The starting design is a 65-residue minibinder that lays its first helix and a short C-terminal strand against the target, a cyanovirin-N domain-containing protein from Hymenochaetales.

Target: MKFFATPLVTFIFGLGALGATIRSNQGSTANTKNSGLDRCPTAYVVSTQIIQAGSISINRSTYACPDDSLRQALQTPPPASKNISSNAFGRRELVQKRNAAECRNAAPECQCGQSFQCACQNVTAEAPVPTDCASLISSTSVIAQAAGASFLVEPDNFELISFGTCALEWTNLGCDTLEYCWDELGDTGGVVNQLCFEEGGGTAAACSADDDLWLLQSLRVGS

Starting design: MLLLLLFFNGLFYPIMKKAFREYRELKEKFKDFSEEEFRSTKEFKEFMKEASKVFKKYNATFIPV

Modelled complex:
Amino acid sequence: MKFFATPLVTFIFGLGALGATIRSNQGSTANTKNSGLDRCPTAYVVSTQIIQAGSISINRSTYACPDDSLRQALQTPPPASKNISSNAFGRRELVQKRNAAECRNAAPECQCGQSFQCACQNVTAEAPVPTDCASLISSTSVIAQAAGASFLVEPDNFELISFGTCALEWTNLGCDTLEYCWDELGDTGGVVNQLCFEEGGGTAAACSADDDLWLLQSLRVGS
Amino acid sequence: MLLLLLFFNGLFYPIMKKAFREYRELKEKFKDFSEEEFRSTKEFKEFMKEASKVFKKYNATFIPV
């Protein structure tokens, strides 16, 4: 047991801690009616990793929805095209500057700096604990510095990061792979943590991009 | 199935997106106002009143960002 401190202690203690984390995530996902896993029962794990952000371990999972159930549950039309929408841009989109030094792609594939609107929802009995969300949010800056400023999400995939009772779920509703920025995920998560959870506005939150290409949710997981 | 929570939850996201579009249009009309000035307008207050009524049916709250 004490013979492998890192990867095999993660398996031995990780079966305990991973078991608790996995059971917490599985239980939390099953407890939220508003998650992509609830909307897409056929969703499957594309990848899973644990990200170290200082002393905090962040669970990161990528899920794919292999049918149209995610879009039907959100009442979002199927993608019109699978090609790069930037190649079909009007002239206004072509003059749009690459805003984020953090993106490698041009808009609209780069969604960093995209405007959005938010709502609080009362869909679960309890909100995420606001300090768990604060820890998750602060970790996005550490991830950006360590692993690169942005991440990619394929169409109909959703990215789920979590710590304790708090999850942030980012869903690509577009036709092409989208790029989003870690620190913007954290900034948006911070806005809803304050207004929905700290101030009691709801037990969950949803933010939609103004171009309708993505949905960010903050949800209770774990217990 | 039940017209209750499951049906209403399935309809919230289109309702939410419609309100988000209307709010964007309102912000564009008042783009020359400061945030404080915009939030003081009759138009903002009426929008928030209407959005609150609609969102309350879905156990939700509009966040004016």
């Amino acid at each position: 047991m004490k013979f492998f401190a890192t990867p095999l202690v993660t398996f031995i203690f990780g079966l305990g801690a991973l078991g608790a984390t996995i059971r917490s995530n599985q239980g939390s996902t099953a407890n939220t009616k508003n998650s992509g896993l609830d909307r897409c029962p056929t969703a499957y794990v594309v990848s899973t990793q644990i990200i170290q952000a200082g002393s905090i371990s962040i669970n990161r999972s990528t899920y794919a929805c292999p049918d149209d159930s995610l879009r039907q549950a959100l009442q979002t039309p199927p993608p019109a095209s699978k090609n790069i929408s930037s190649n079909a841009f009007g002239r206004r989109e072509l003059v749009q500057k690459r805003n984020a030094a953090e993106c490698r792609n041009a808009a609209p594939e780069c969604q960093c700096g995209q405007s959005f609107q938010c709502a609080c929802q009362n869909v679960t009995a309890e909100a995420p604990v606001p300090t768990d969300c604060a820890s998750l949010i602060s970790s996005t800056s550490v991830i950006a510095q360590a692993a690169g400023a942005s991440f990619l999400v394929e169409p109909d995939n959703f990215e789920l990061i979590s710590f304790g009772t708090c999850a942030l779920e980012w869903t690509n509703l577009g036709c092409d792979t989208l790029e989003y920025c870690w620190d913007e995920l954290g900034d948006t998560g911070g806005v809803v943590n304050q207004l929905c959870f700290e101030e009691g506005g709801g037990t969950a939150a949803a933010c939609s991009a103004d171009d309708d290409l993505w949905l960010l949710q903050s949800l209770r997981v774990g217990s | 199935m039940l017209l209750l929570l499951l049906f209403f939850n399935g309809l919230f996201y289109p309702i939410m997106k419609k309100a988000f579009r209307e709010y964007r249009e309102l912000k564009e009309k008042f783009k020359d106002f400061s945030e404080e000035e915009f939030r003081s307008t009759k138009e903002f207050k009426e929008f928030m009143k209407e959005a609150s009524k609609v969102f309350k049916k879905y156990n939700a709250t509009f966040i004016p960002v």

From the binder's first helix, Y13 hydrogen-bonds to target N34 and Q217, F20 covers target Q117–A119 and S208, and R24 forms a salt bridge with target D210. Binder N59, T61 and I63 pair backbone to backbone with target N122, C120 and C118. All structures and effects on binding are computed, not measured. Each trial modifies the baseline, the best design so far, which changes only where stated.

Introduced together in trial 1, R to E at position 24 and A to F at position 60 are a predicted setback for binding. The variant has no reliable placement on the target. Glutamate would put a negative charge beside target D210, and phenylalanine may crowd target Q121, where alanine fits. Either could be responsible.

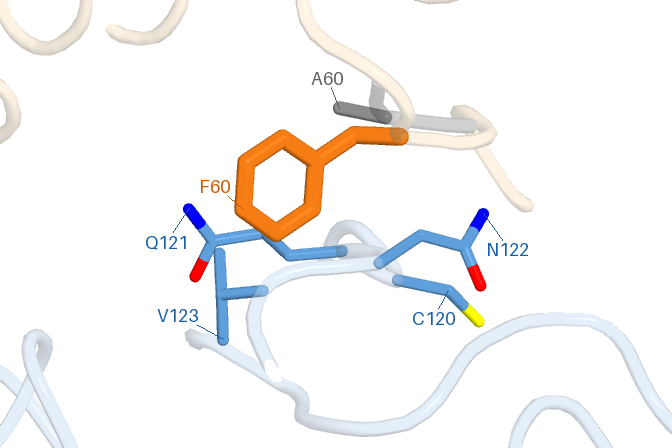
A to F at position 60 on the baseline pose near target C120–V123, with the old side chain gray, the new one orange and target residues blue. In every panel, a dashed line is a polar contact in that particular model; the text goes by what most predictions agree on, which may be fewer bonds.

In trial 2, the outcome of L to N at position 5 and K to L at position 17 is a predicted gain in binding. Binder N5 rests against target N34, where leucine had no steady partner, while L17 only grazes target S208, which lysine lay against. The binder shifts, gaining hydrogen bonds to target Q121 and G201, losing one to Q75 and loosening at F55. Leucine may suit the surface near target L74 better than a charged residue, though neither substitution is tested alone. Both enter the baseline.

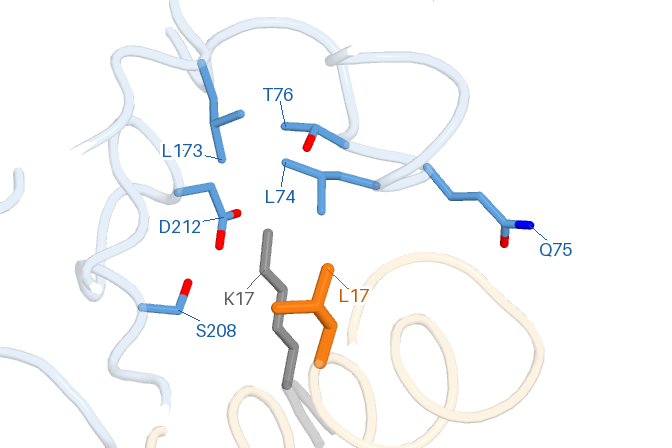
K to L at position 17, with target L74, Q75, L173 and S208.

In trial 3, the variant with L to F at position 6 and F to S at position 55 is predicted to engage the target far less strongly than the baseline. No convincing pose emerges. Binder L6 has no steady target contact and F55 only brushes target A119, so the contacts explain little. A small polar serine might weaken the packing of the binder's third helix.

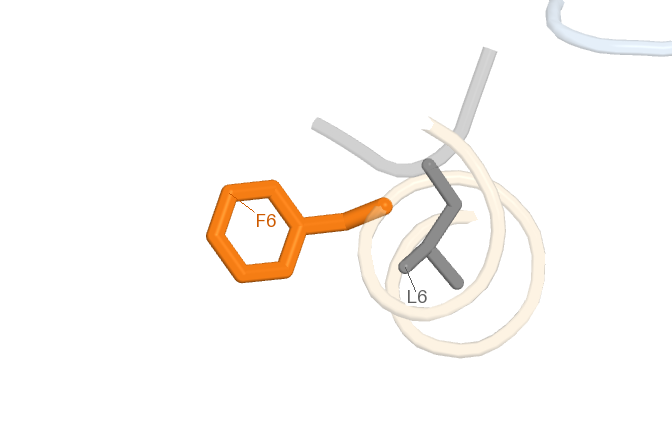
L to F at position 6 on the baseline pose, with no target residue close enough to draw.

Trial 4 introduces F to V at position 7, F to I at position 8 and P to W at position 14, a large predicted setback. In the baseline, binder F7 covers target Q121 and V123, F8 covers A205 and A206, and P14 skims Q75. The variant cannot be placed with confidence, perhaps because smaller branched residues cover less surface or tryptophan is too bulky.

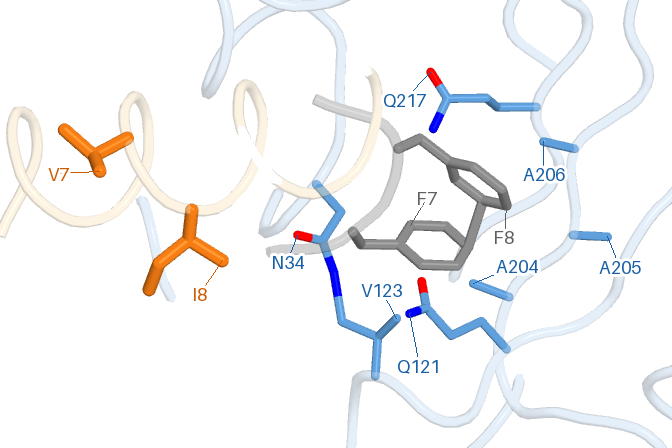
F to V at position 7 and F to I at position 8 on the baseline pose, with target Q121, V123, A205 and A206.

The outcome of trial 5, A to P at position 60 and V to A at position 65, is a large predicted loss of binding. The pose becomes uncertain. Proline lacks a backbone NH and could distort the strand beside target Q121, while alanine offers target F116 and C118 less nonpolar surface than valine does.

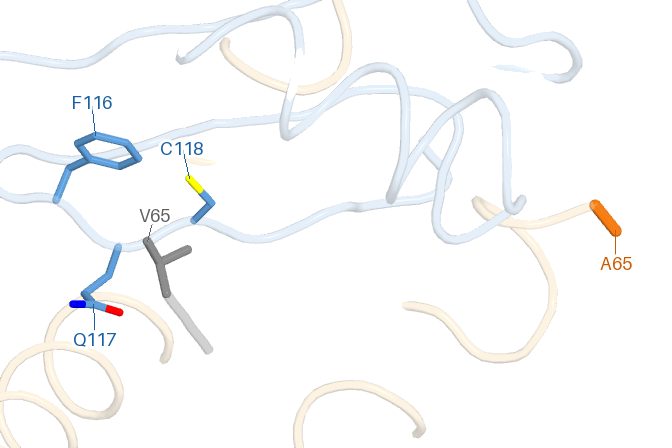
V to A at position 65 on the baseline pose, with target F116–C118.

With E to H at position 28 and N to Q at position 59, the trial 6 variant is expected to bind far less strongly than the baseline. It sits differently, and the backbone at binder position 59 pairs with target N25 in place of N122. Position 28 has no steady contact before or after. Asparagine may favor a turn leading into the strand, although the contacts do not establish this.

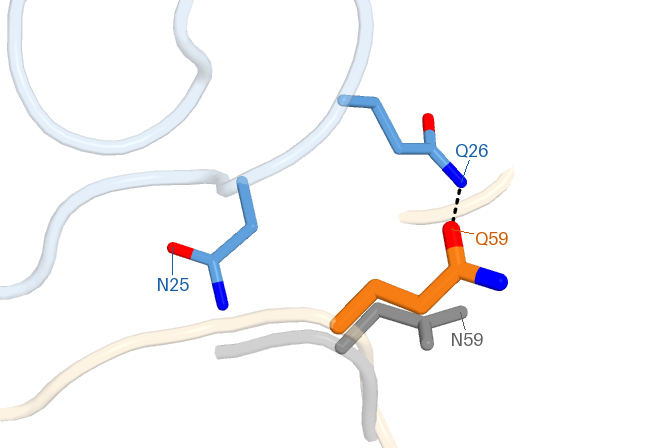
N to Q at position 59, with the baseline laid onto the new pose near target N25 and Q26.

In trial 7, N to F at position 5, Y to F at position 23 and I to F at position 63 are a major predicted setback. No dependable pose remains. Binder N5 and Y23, which meet target N34 and Q117, both lose polar groups. Binder I63 nestles among target C118, A119, C120 and L195, where a rigid ring may fit poorly.

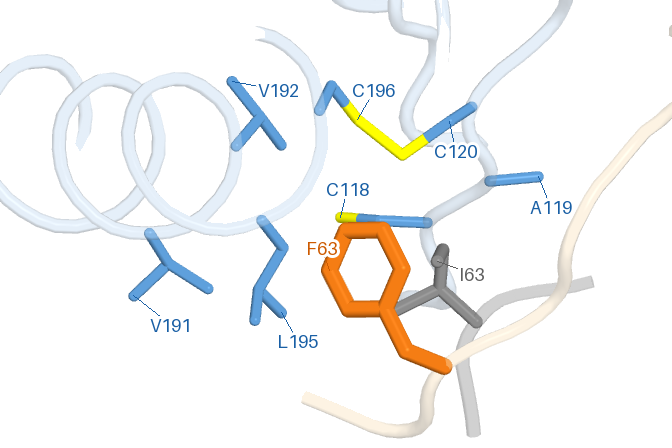
I to F at position 63, with target C118–C120, V191, V192 and L195.

For trial 8, the outcome of Y to V at position 13 and K to E at position 31 is a steep predicted loss of binding. Tyrosine lies against target L74, whereas valine meets R39 and L215. The binder shifts, picking up contacts with target V123 and L173 but losing those of M16 with target A119 and of Y58 and A60 with target Q121. Position 31 has no steady contact in either design, making the lost aromatic ring the likelier cause.

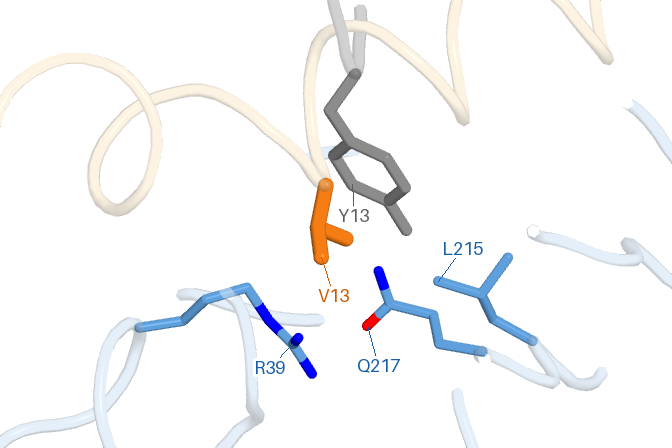
Y to V at position 13, with the baseline laid onto the new pose near target R39, L215 and Q217.

The trial 9 variant, with L to V at position 6, E to D at position 28 and A to V at position 51, is predicted to engage the target more strongly than the baseline. None of these positions touches the target steadily, before or after. The pose nevertheless shifts: binder Y13 gains packing against target N34 and A206 and a hydrogen bond to Q217, while T61 lets go of target G201 and V65 of C118. The benefit appears indirect and cannot be assigned to one substitution. All three are carried forward.

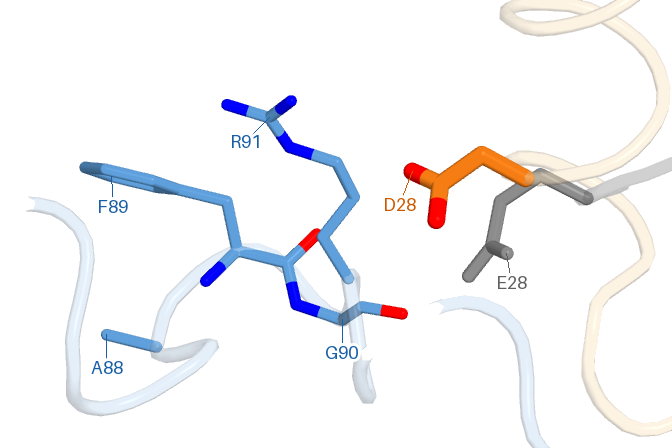
E to D at position 28, with target A88–R91.

Introduced in trial 10, F to T at position 12 and F to L at position 20 are a severe predicted setback. The variant finds no reliable pose. Binder F12 rests on target Q121, and F20 spans Q117–A119 and S208. Broad rings plausibly cover this surface, rich in small side chains, better than threonine or leucine can.

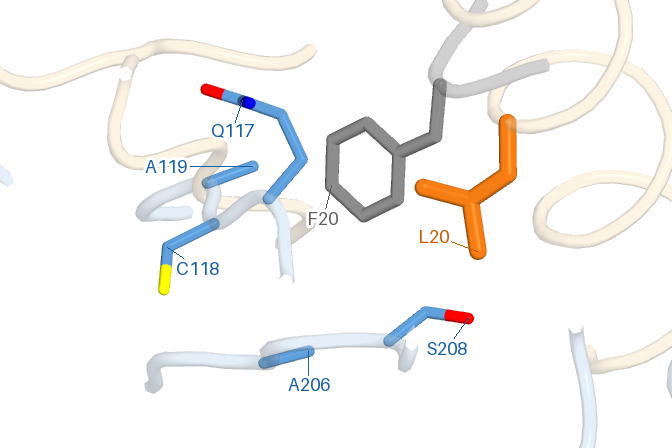
F to L at position 20 on the baseline pose, with target Q117–A119, A206 and S208.

In trial 11, the outcome of N to F at position 9 and Y to M at position 13 is a large predicted loss of binding, and the placement is uncertain. Binder N9 only grazes target Q75, but Y13 contacts target N34, L74, A206, L215 and Q217. Methionine, like valine earlier, lacks both the ring and the hydroxyl, which may explain the loss.

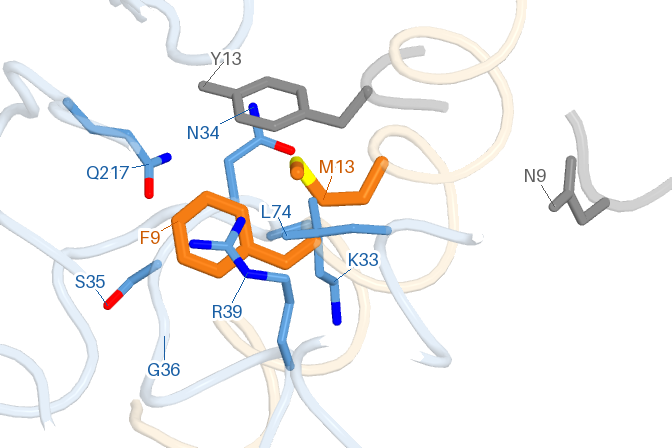
Y to M at position 13 and N to F at position 9 on the baseline pose, with target N34, R39, L74 and Q217.

Carrying R to H at position 24 and Y to D at position 58, the trial 12 variant is expected to engage the target far more weakly than the baseline. It has no settled pose. Binder R24 now hydrogen-bonds to the backbone of target A209 and D210 and forms a salt bridge with D212, which the shorter, mostly neutral histidine is unlikely to match. Aspartate could also unsettle the helix where the backbone of binder Y58 bonds to target Q121.

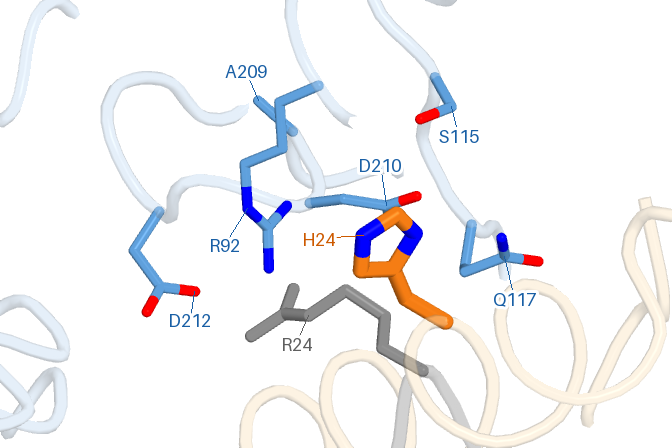
R to H at position 24 on the baseline pose, with target A209, D210 and D212.

In trial 13, P to F at position 14 and T to S at position 61 are a predicted setback. The binder adopts another pose. Proline sits against target L74 and Q75, whereas phenylalanine finds no steady partner. Binder position 61 leaves target C120 for R23, N25 and T42. The ring may be too large, and serine favors strands less than threonine does.

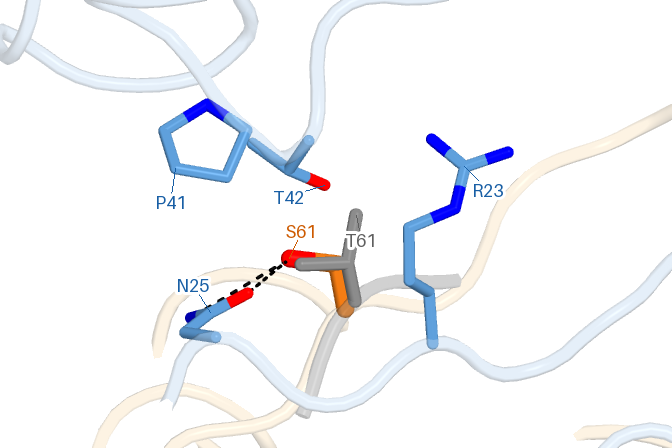
T to S at position 61, with the baseline laid onto the new pose near target R23, N25 and T42.

The outcome of trial 14, M to I at position 16, I to F at position 63 and V to R at position 65, is a large predicted loss of binding. No trustworthy pose is found. Branched isoleucine may not reach target A119 and A206 as methionine does, and arginine adds bulk and charge where binder V65 bonds through its backbone to target Q117. Phenylalanine at position 63 again accompanies a loss, consistent with limited room there.

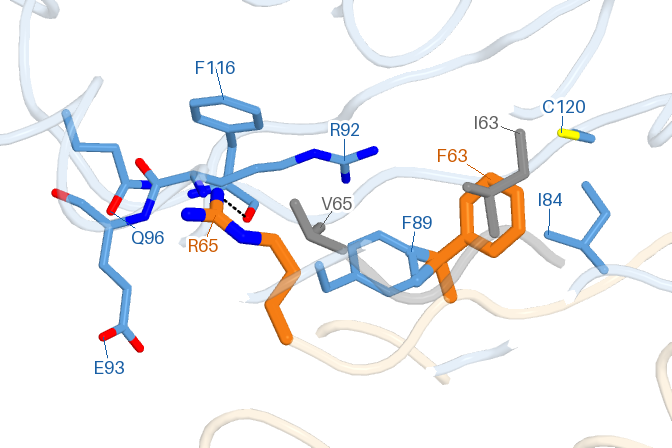
I to F at position 63 and V to R at position 65, with target F89, R92, F116 and C120.

With N to I at position 9, F to V at position 55 and F to A at position 62, the trial 15 variant is predicted to bind far less strongly than the baseline. The original residues only brush target Q75 and Q117–A119. In the new, different pose, binder I9 has no steady contact, V55 meets target T42 and A62 meets target F4. Such light original contacts explain little, and the phenylalanines may instead support the binder's fold.

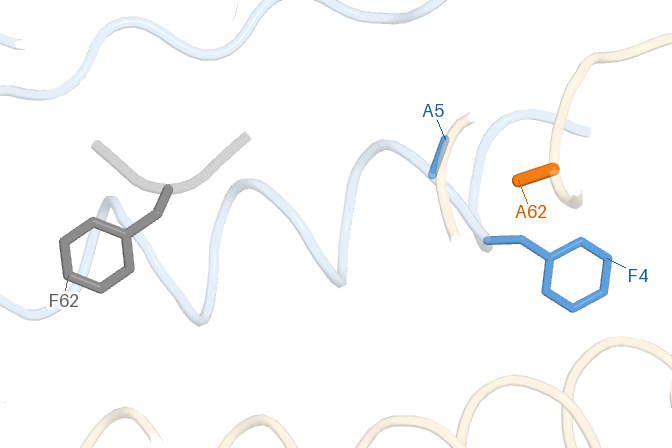
F to A at position 62, with the baseline laid onto the new pose near target F4 and A5.

The best design overall comes from trial 9 and differs from the start by N5, V6, L17, D28 and V51. It is predicted to bind far better than the starting design, with a confidently modelled interface.

Final design: MLLLNVFFNGLFYPIMLKAFREYRELKDKFKDFSEEEFRSTKEFKEFMKEVSKVFKKYNATFIPV

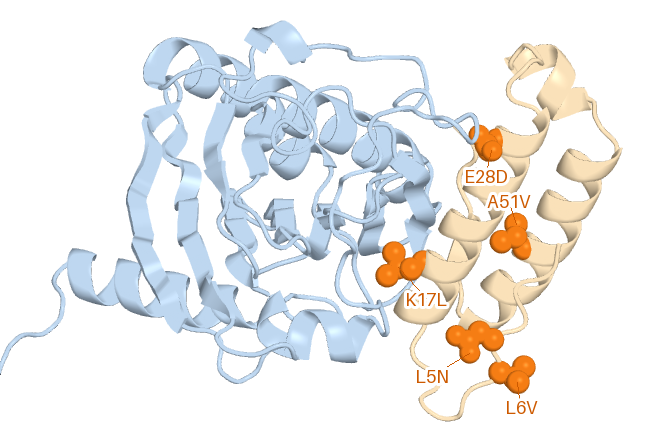
The final complex, with the target pale blue, the binder pale orange and side chains that differ from the start as orange spheres.

Because substitutions were always combined, preferences at single positions remain inferences. The predictions favor a binder strand at positions 59–63 paired with target C118–N122, with a small residue at 60, threonine at 61 and isoleucine at 63 against target L195. On the first helix, they favor tyrosine at 13 to bridge nonpolar target L74 and L215 and polar Q217, phenylalanines at 12 and 20 and methionine at 16 over the target strands, and proline at 14 and leucine at 17 against target L74. Positive side chains at binder positions 24 and 27 complement target D212 and D210. The predictions disfavor variants that remove these aromatic rings or R24, add bulk at binder positions 14, 60 or 63, put proline in the strand, or replace F55 or F62 despite their light contact with the target.